# Shaping a nanobody against a fungal A/B barrel protein

An arginine projects from a helix of the stress-response A/B barrel domain-containing protein of *Cerrena zonata*, offering a charged tip and a long hydrocarbon stem. The site around it includes a second helical stretch and a loop.

The target sequence is: MTVKHIAFAKFKPTLDSDSKKETFERLKGLIETIHLVEGYTLGPPLKHPLARNQGWDIALLADFQDLETYNEYRQHETHLQMMKLLQGVTEDVLSYQIEVSPAPSKC

The starting nanobody is: QVQLVESGGALVQPGGSLRLSCAASGFTDDIPFMRWYRQAPGKEREWVAGMFVVDGYTSYEDSVKGRFTISRDDARNTVYLQMNSLKPEDTAVYYCNVYADRSYWGQGTQVTVSS

Predicted structure:
């Protein structure tokens, strides 16, 4: 069973655009050093008139090999550093995890 | 109340160095960001360098990478900008910026790089 971690964050309303860009670059740099992460997507909301972002500014999707690996990630010092960084610049964070069955083997 | 006081701006020849200082006082909350911006005549203010105080991570605008260094004196709540290999295009008013509960700005210090 693999784990998909899904997180959203909303910047503080007083945060300027340069600080938002800087935050994205730092988060990307940090997560790339965490070998527990199989793959990730990090980005701002889709820029489209019909997109329904509901005020969220950051989305992270991260893949883990299993639940134990995800639990190690949660306690990883670099992940804690990412959380401290976000605490200073965001007003809200939402996270959600799902367990995913491995892709079927060919018969 | 909250004050940011920049100092160190001067006239310097191309290739020279300067160290700017920004003394921050009156803050009661933790400061997550300390930054330098600059504004050249007739241009909009642009970000130059920043520091995430929580871990000391620094970042720089591409045109100043390798030449400018942002640093902090934890004991004095003072942020510095060491500027090396200065070029005429670095001529600007340099502003200290601190984000805490909102952005705070200093009054600026003039840096002029000219022969």
């Amino acid at each position: 069973m693999t784990v998909k971690h899904i997180a959203f964050a909303k910047f503080k309303p007083t945060l300027d655009s340069d600080s938002k860009k800087e935050t994205f670059e730092r988060l990307k740099g940090l997560i790339e050093t965490i070998h527990l992460v199989e793959g990730y997507t990090l980005g701002p909301p889709l820029k489209h008139p019909l997109a329904r972002n509901q005020g969220w500014d950051i989305a992270l999707l991260a893949d883990f090999q299993d639940l134990e690996t995800y639990n190690e990630y949660r306690q990883h010092e670099t992940h804690l550093q990412m959380m401290k960084l976000l605490q200073g610049v965001t007003e809200d964070v939402l996270s959600y995890q799902i367990e995913v069955s491995p892709a079927p083997s060919k018969c | 109340q909250v004050q940011l006081v920049e100092s160190g701006g001067a006239l310097v020849q191309p290739g020279g160095s300067l160290r700017l200082s920004c003394a921050a006082s009156g803050f009661t909350d933790d400061i997550p960001f300390m930054r330098w911006y600059r504004q050249a005549p007739g241009k909009e203010r642009e970000w130059v360098a920043g520091m995430f105080v929580v871990d000391g991570y620094t970042s720089y605008e591409d045109s100043v990478k390798g030449r400018f260094t942002i640093s902090r004196d934890d004991a004095r709540n003072t942020v510095y900008l060491q500027m090396n290999s200065l070029k005429p295009e670095d001529t600007a008013v340099y502003y200290c910026n601190v984000y805490a509960d909102r952005s705070y700005w200093g009054q600026g210090t003039q840096v002029t790089v000219s022969s």

Numbering runs sequentially along each chain, without an antibody scheme. The nanobody's CDR2 loop covers that arginine, target R26, while CDR1 reaches target D16 and S19, and CDR3 lies along target T14. All structures and effects here are computed, by predicting each complex and scoring its interface, rather than measured. Each round mutates the parent sequence, the best nanobody so far.

## CDR1 and CDR2 on the helical face

Round 1 makes Y57→I in CDR2, which is expected to hurt. The tyrosine rests against target R26, whereas the variant cannot be placed reliably. A flat ring may suit the arginine better than a branched chain does. Y57 stays.

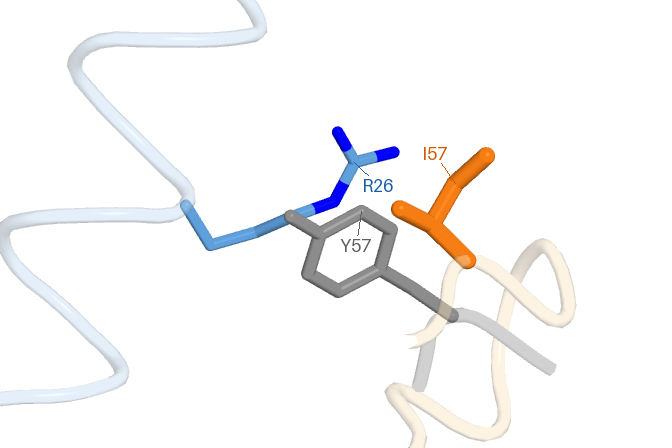
Y57→I beside target R26, with the old side chain gray, the new one orange and the target blue. Throughout, dashed lines are the polar contacts of just the one model drawn; the description keeps to bonds found in a majority of the models.

Round 2 makes R35→K in CDR1, and the result is expected to be a much stronger binder. Both residues form a salt bridge with target D16 and a hydrogen bond to target S19, so the contacts alone do not explain the gain. Lysine's smaller charged tip may fit more easily. K35 enters the parent sequence.

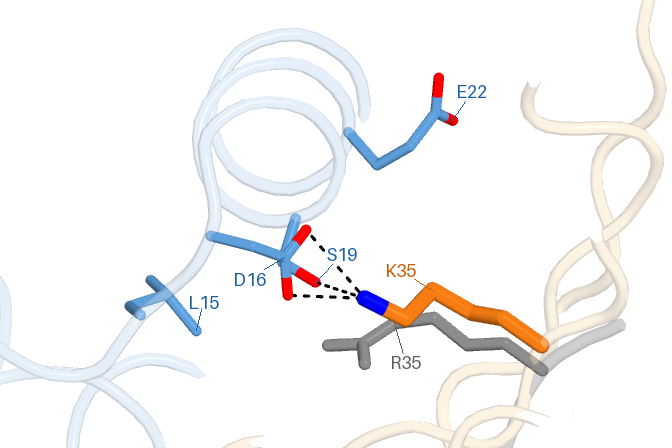
R35→K with target L15, D16, S19 and E22.

Round 3 pairs F33→H with K35→V in CDR1 and is predicted to be strongly deleterious. No trustworthy pose emerges. In the parent sequence, F33 lies against target L15, S19 and V89. Histidine is more polar, and valine cannot form the salt bridge to target D16, so either mutation could be responsible.

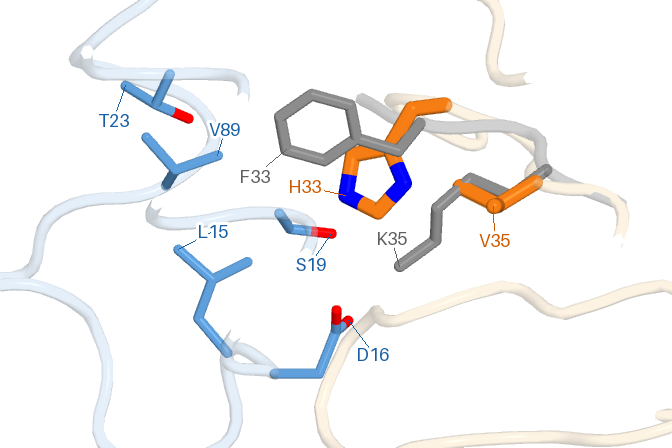
F33→H and K35→V overlaid on the parent pose, near target L15, D16, S19 and V89.

In round 4, F52→E in CDR2 is expected to reduce affinity sharply. The phenylalanine covers target E22, T23, R26 and L85, while the variant has no dependable placement. Glutamate might pair with the arginine, but it probably sacrifices nonpolar packing and brings like charge close to target E22.

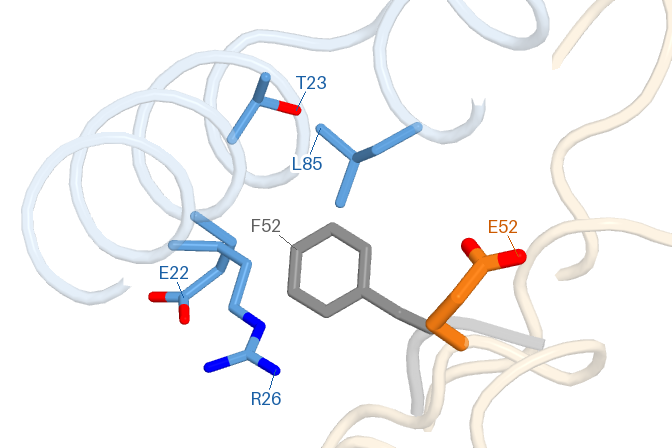
F52→E overlaid on the parent pose, with target E22, T23, R26 and L85.

Round 5 combines K35→I with the CDR2 mutation D55→W and is far inferior by the score. In the parent sequence, D55 forms a salt bridge with target R26 and a hydrogen bond to target Q81. The new complex is uncertain, plausibly because target D16 and R26 both lose their charged partners.

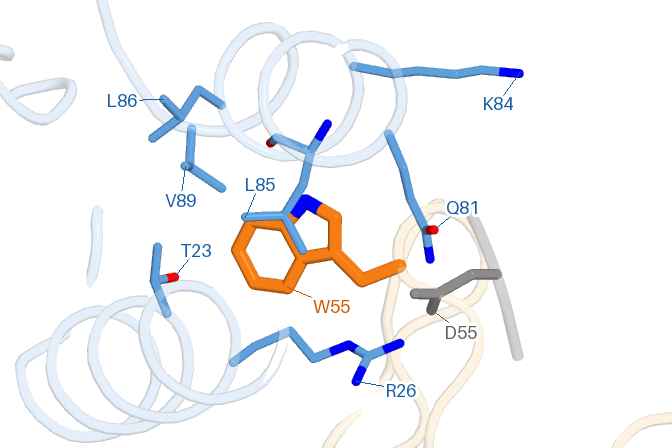
D55→W overlaid on the parent pose, near target R26, Q81, K84 and L85.

## CDR2 and its flanking contacts

Round 6 brings F52→I together with S103→N in CDR3, a pair expected to enhance affinity. I52 keeps the packing on target R26 and L85 but leaves E22 and T23, and binder F33 now reaches target E22. N103 retains serine's hydrogen bond to target D16, packs against that residue, and adds a hydrogen bond to the backbone of target T14. The longer amide may help, though neither mutation is tested alone. Both carry forward.

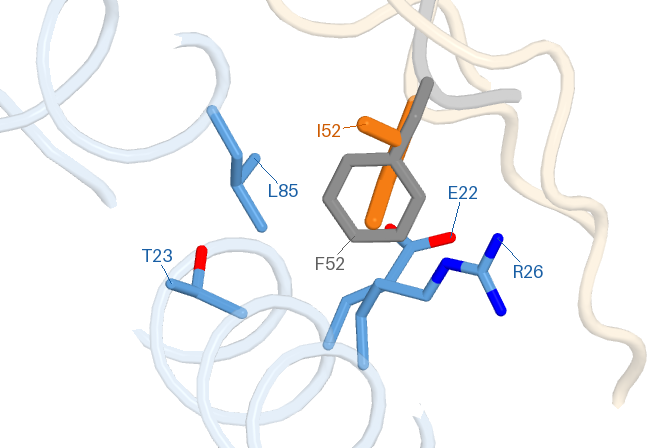
F52→I with target E22, T23, R26 and L85.

Round 7 tries S59→M in CDR2, which is predicted to be neutral. A hydrogen bond to target E22 gives way to packing on target E22 and E25, and binder K35 gains packing on target S19 and E22. The trade appears even, and the parent sequence keeps S59.

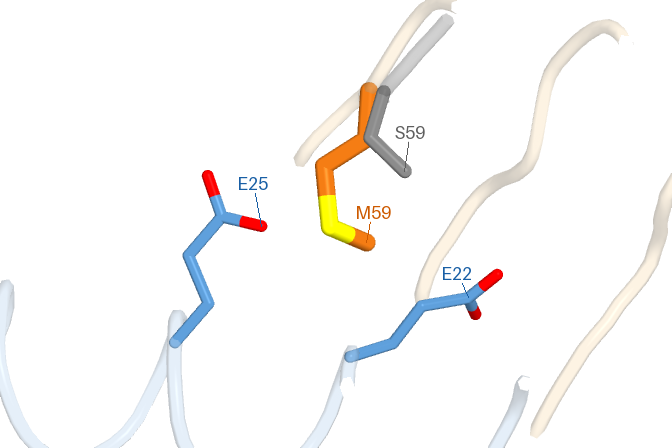
S59→M beside target E22 and E25.

Round 8 makes I52→T and Y57→R, which together are expected to hurt badly. Both original residues lean on target R26, with I52 also touching target L85, and the variant finds no convincing pose. Threonine offers less nonpolar surface, and the new arginine may repel the target's.

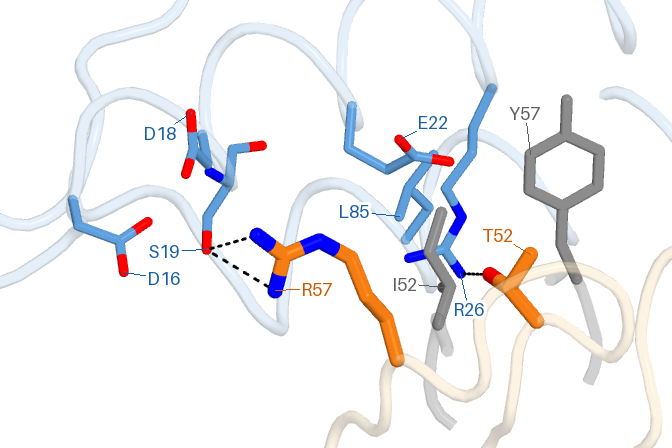
I52→T and Y57→R with target residues including E22, R26 and L85.

Round 9 tests I52→W and Y57→D, giving what is expected to be a far weaker binder. The prediction is too uncertain to assign contacts. Tryptophan may crowd the space by target R26 and L85, while aspartate, despite its complementary charge, cannot offer the arginine a ring.

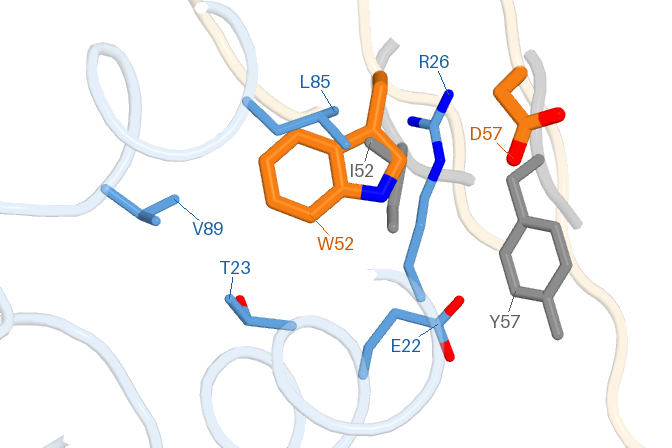
I52→W and Y57→D with target E22, T23, R26, L85 and V89.

## CDR3, the target loop and the second helix

Round 10 combines D55→Y, Y57→F and the CDR3 mutation D101→G, and is predicted to be highly deleterious. Its binding mode is unresolved. Tyrosine cannot replace the salt bridge to target R26, although phenylalanine preserves a ring nearby. D101 makes a backbone hydrogen bond with target T14, which glycine could keep in principle, but added flexibility may unsettle the loop. These effects cannot be separated.

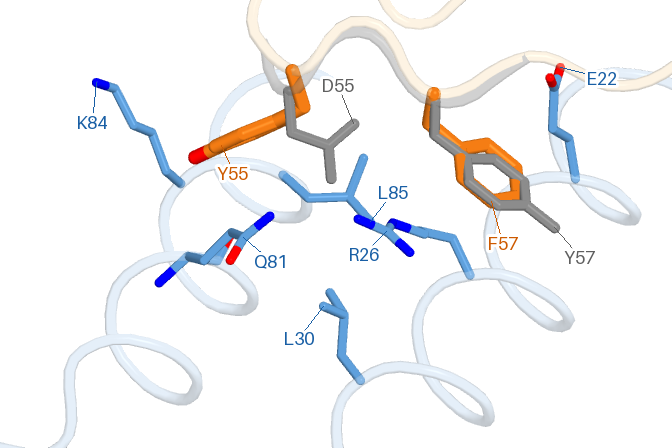
D55→Y and Y57→F overlaid on the parent pose, near target E22, R26, Q81 and L85.

Round 11 joins P32→V in CDR1, S59→M, and Y99→W in CDR3, a set expected to help. Y99 touches target T14 and L15 and hydrogen-bonds to T14. The larger W99 keeps that packing, extends to target K12 and V89, and hydrogen-bonds to the T14 backbone. Binder D101 also gains a salt bridge with target K12.

Meanwhile, V32 retains proline's contact with target G88 but not V89, and binder V54 loses target L85. M59 and K35 repeat their round 7 contacts. Since S59→M alone is predicted to be neutral, the broader ring is a plausible source of the gain, but it is not isolated. All three mutations join the parent sequence.

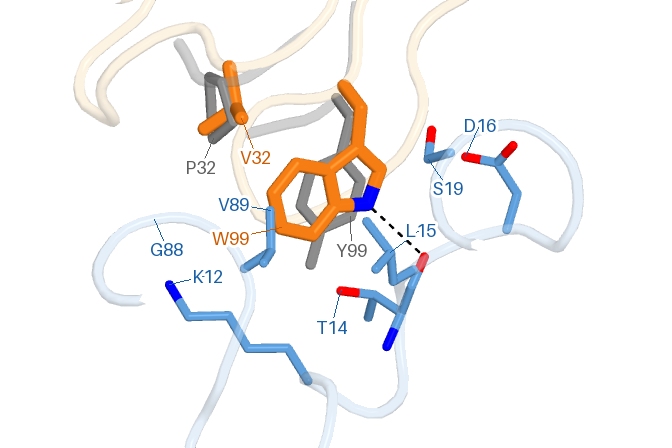
Y99→W and P32→V with target residues including K12, T14, L15, G88 and V89.

In round 12, V54→E in CDR2 is expected to leave affinity about unchanged. Glutamate keeps valine's packing on target K84 and adds a salt bridge to it. Binder Y57 gains a hydrogen bond to target E25, and W99 reaches target G88. The cost of stripping water from charged groups may offset these additions, and V54 stays.

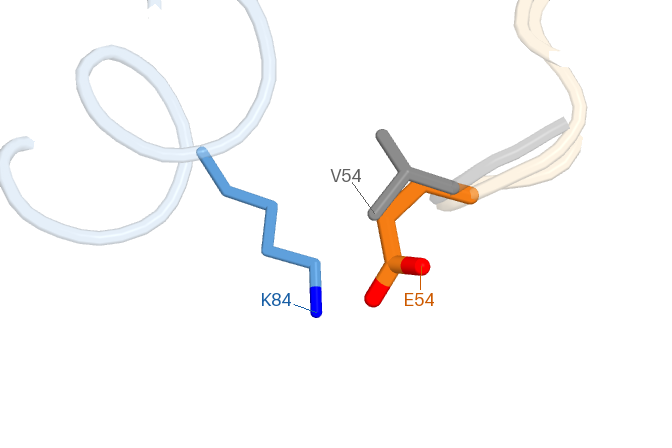
V54→E beside target K84.

## CDR1 and the arginine's neighbours

Round 13 places V32→W and K35→Y in CDR1 and is far inferior by the score. In the parent sequence, V32 sits against target G88, while K35 pairs with target D16 and lies along D18, S19 and E22. The variant yields no reliable complex, perhaps through crowding, loss of the positive charge, or both.

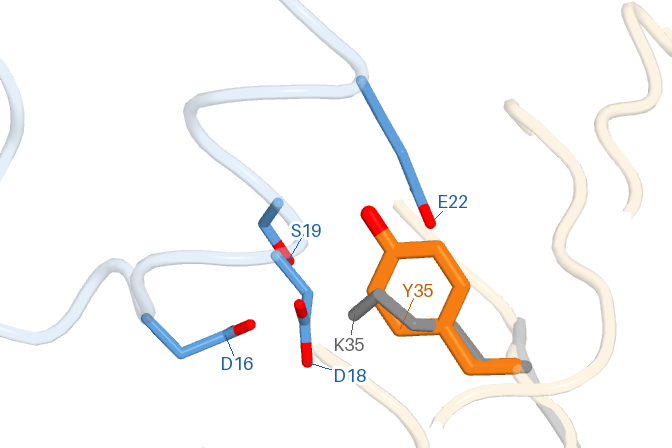
K35→Y overlaid on the parent pose, with target D16, D18, S19 and E22.

Round 14 makes D30→P in CDR1, predicted to be neutral. Neither residue touches the target consistently, which may explain why so different a side chain is tolerated. The mutation is not kept.

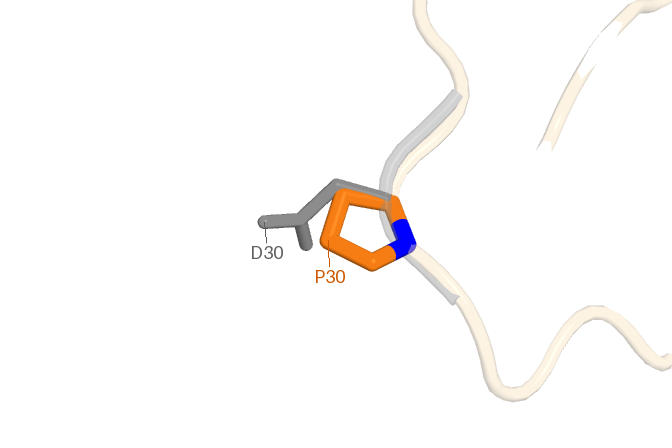
D30→P, with no target residue near enough to draw.

Round 15 tries D55→Q, which is expected to reduce affinity. The salt bridge to target R26 becomes a hydrogen bond, and the bond to target Q81 now goes to its backbone. Binder D101 also loses its salt bridge with target K12. A neutral amide seems an incomplete substitute for the charge, and D55 remains.

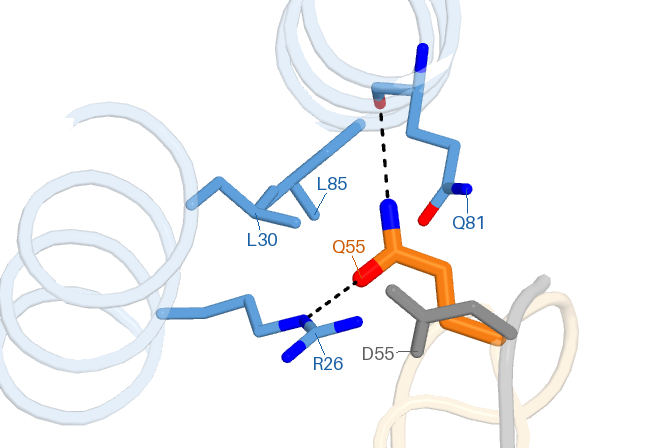
D55→Q with target R26, L30, Q81 and L85.

Round 16 pairs V32→I with Y57→I, and the variant is expected to be a much weaker binder. The isoleucines still touch target G88 and R26, respectively, but binder K35 loses target E22 and binder I52 loses target L85. Round 1 casts suspicion on the missing ring, although V32→I may contribute.

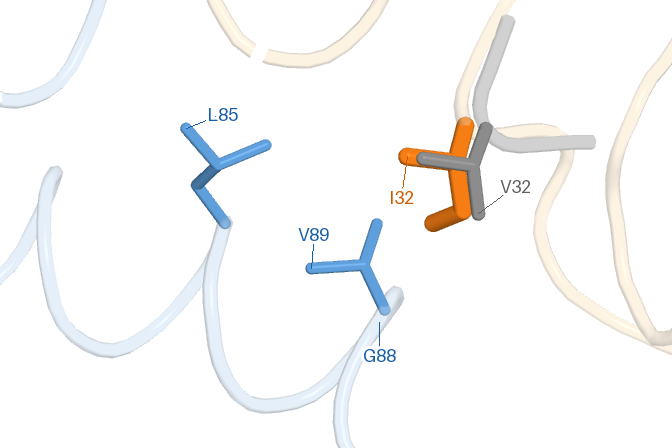
V32→I with target L85, G88 and V89.

## The whole interface

The best design comes from round 11. It carries P32→V, R35→K, F52→I, S59→M, Y99→W and S103→N, has a confidently predicted interface, and is far superior to the start by the score.

Its sequence is: QVQLVESGGALVQPGGSLRLSCAASGFTDDIVFMKWYRQAPGKEREWVAGMIVVDGYTMYEDSVKGRFTISRDDARNTVYLQMNSLKPEDTAVYYCNVWADRNYWGQGTQVTVSS

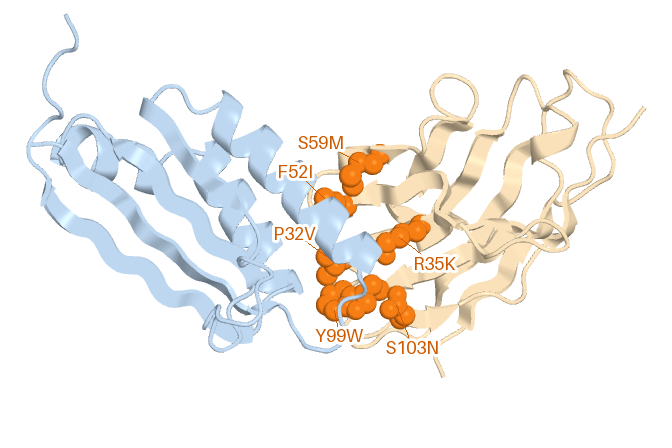
The final complex, with the target pale blue, the nanobody pale orange and the mutated side chains as orange spheres.

The predictions favor complementary charges on the binder: lysine at 35 for target D16 and aspartate at 55 for target R26. They also favor nonpolar cover, with binder F33 over target L15 and V89, I52 against target R26 and L85, and the Y57 ring on the arginine. Along the target loop, the preferred combinations include a broad aromatic at 99 and an amide at 103, alongside D101. The nanobody's framework residues Y37 and W47 add contacts to target D18, though neither is varied.

Binder positions 30, 54 and 59 appear tolerant of the mutations tried. The predictions argue against an acid at 52, isoleucine at 57 and removing the charge at 55, and every combination that removes the charge at 35 is expected to hurt badly.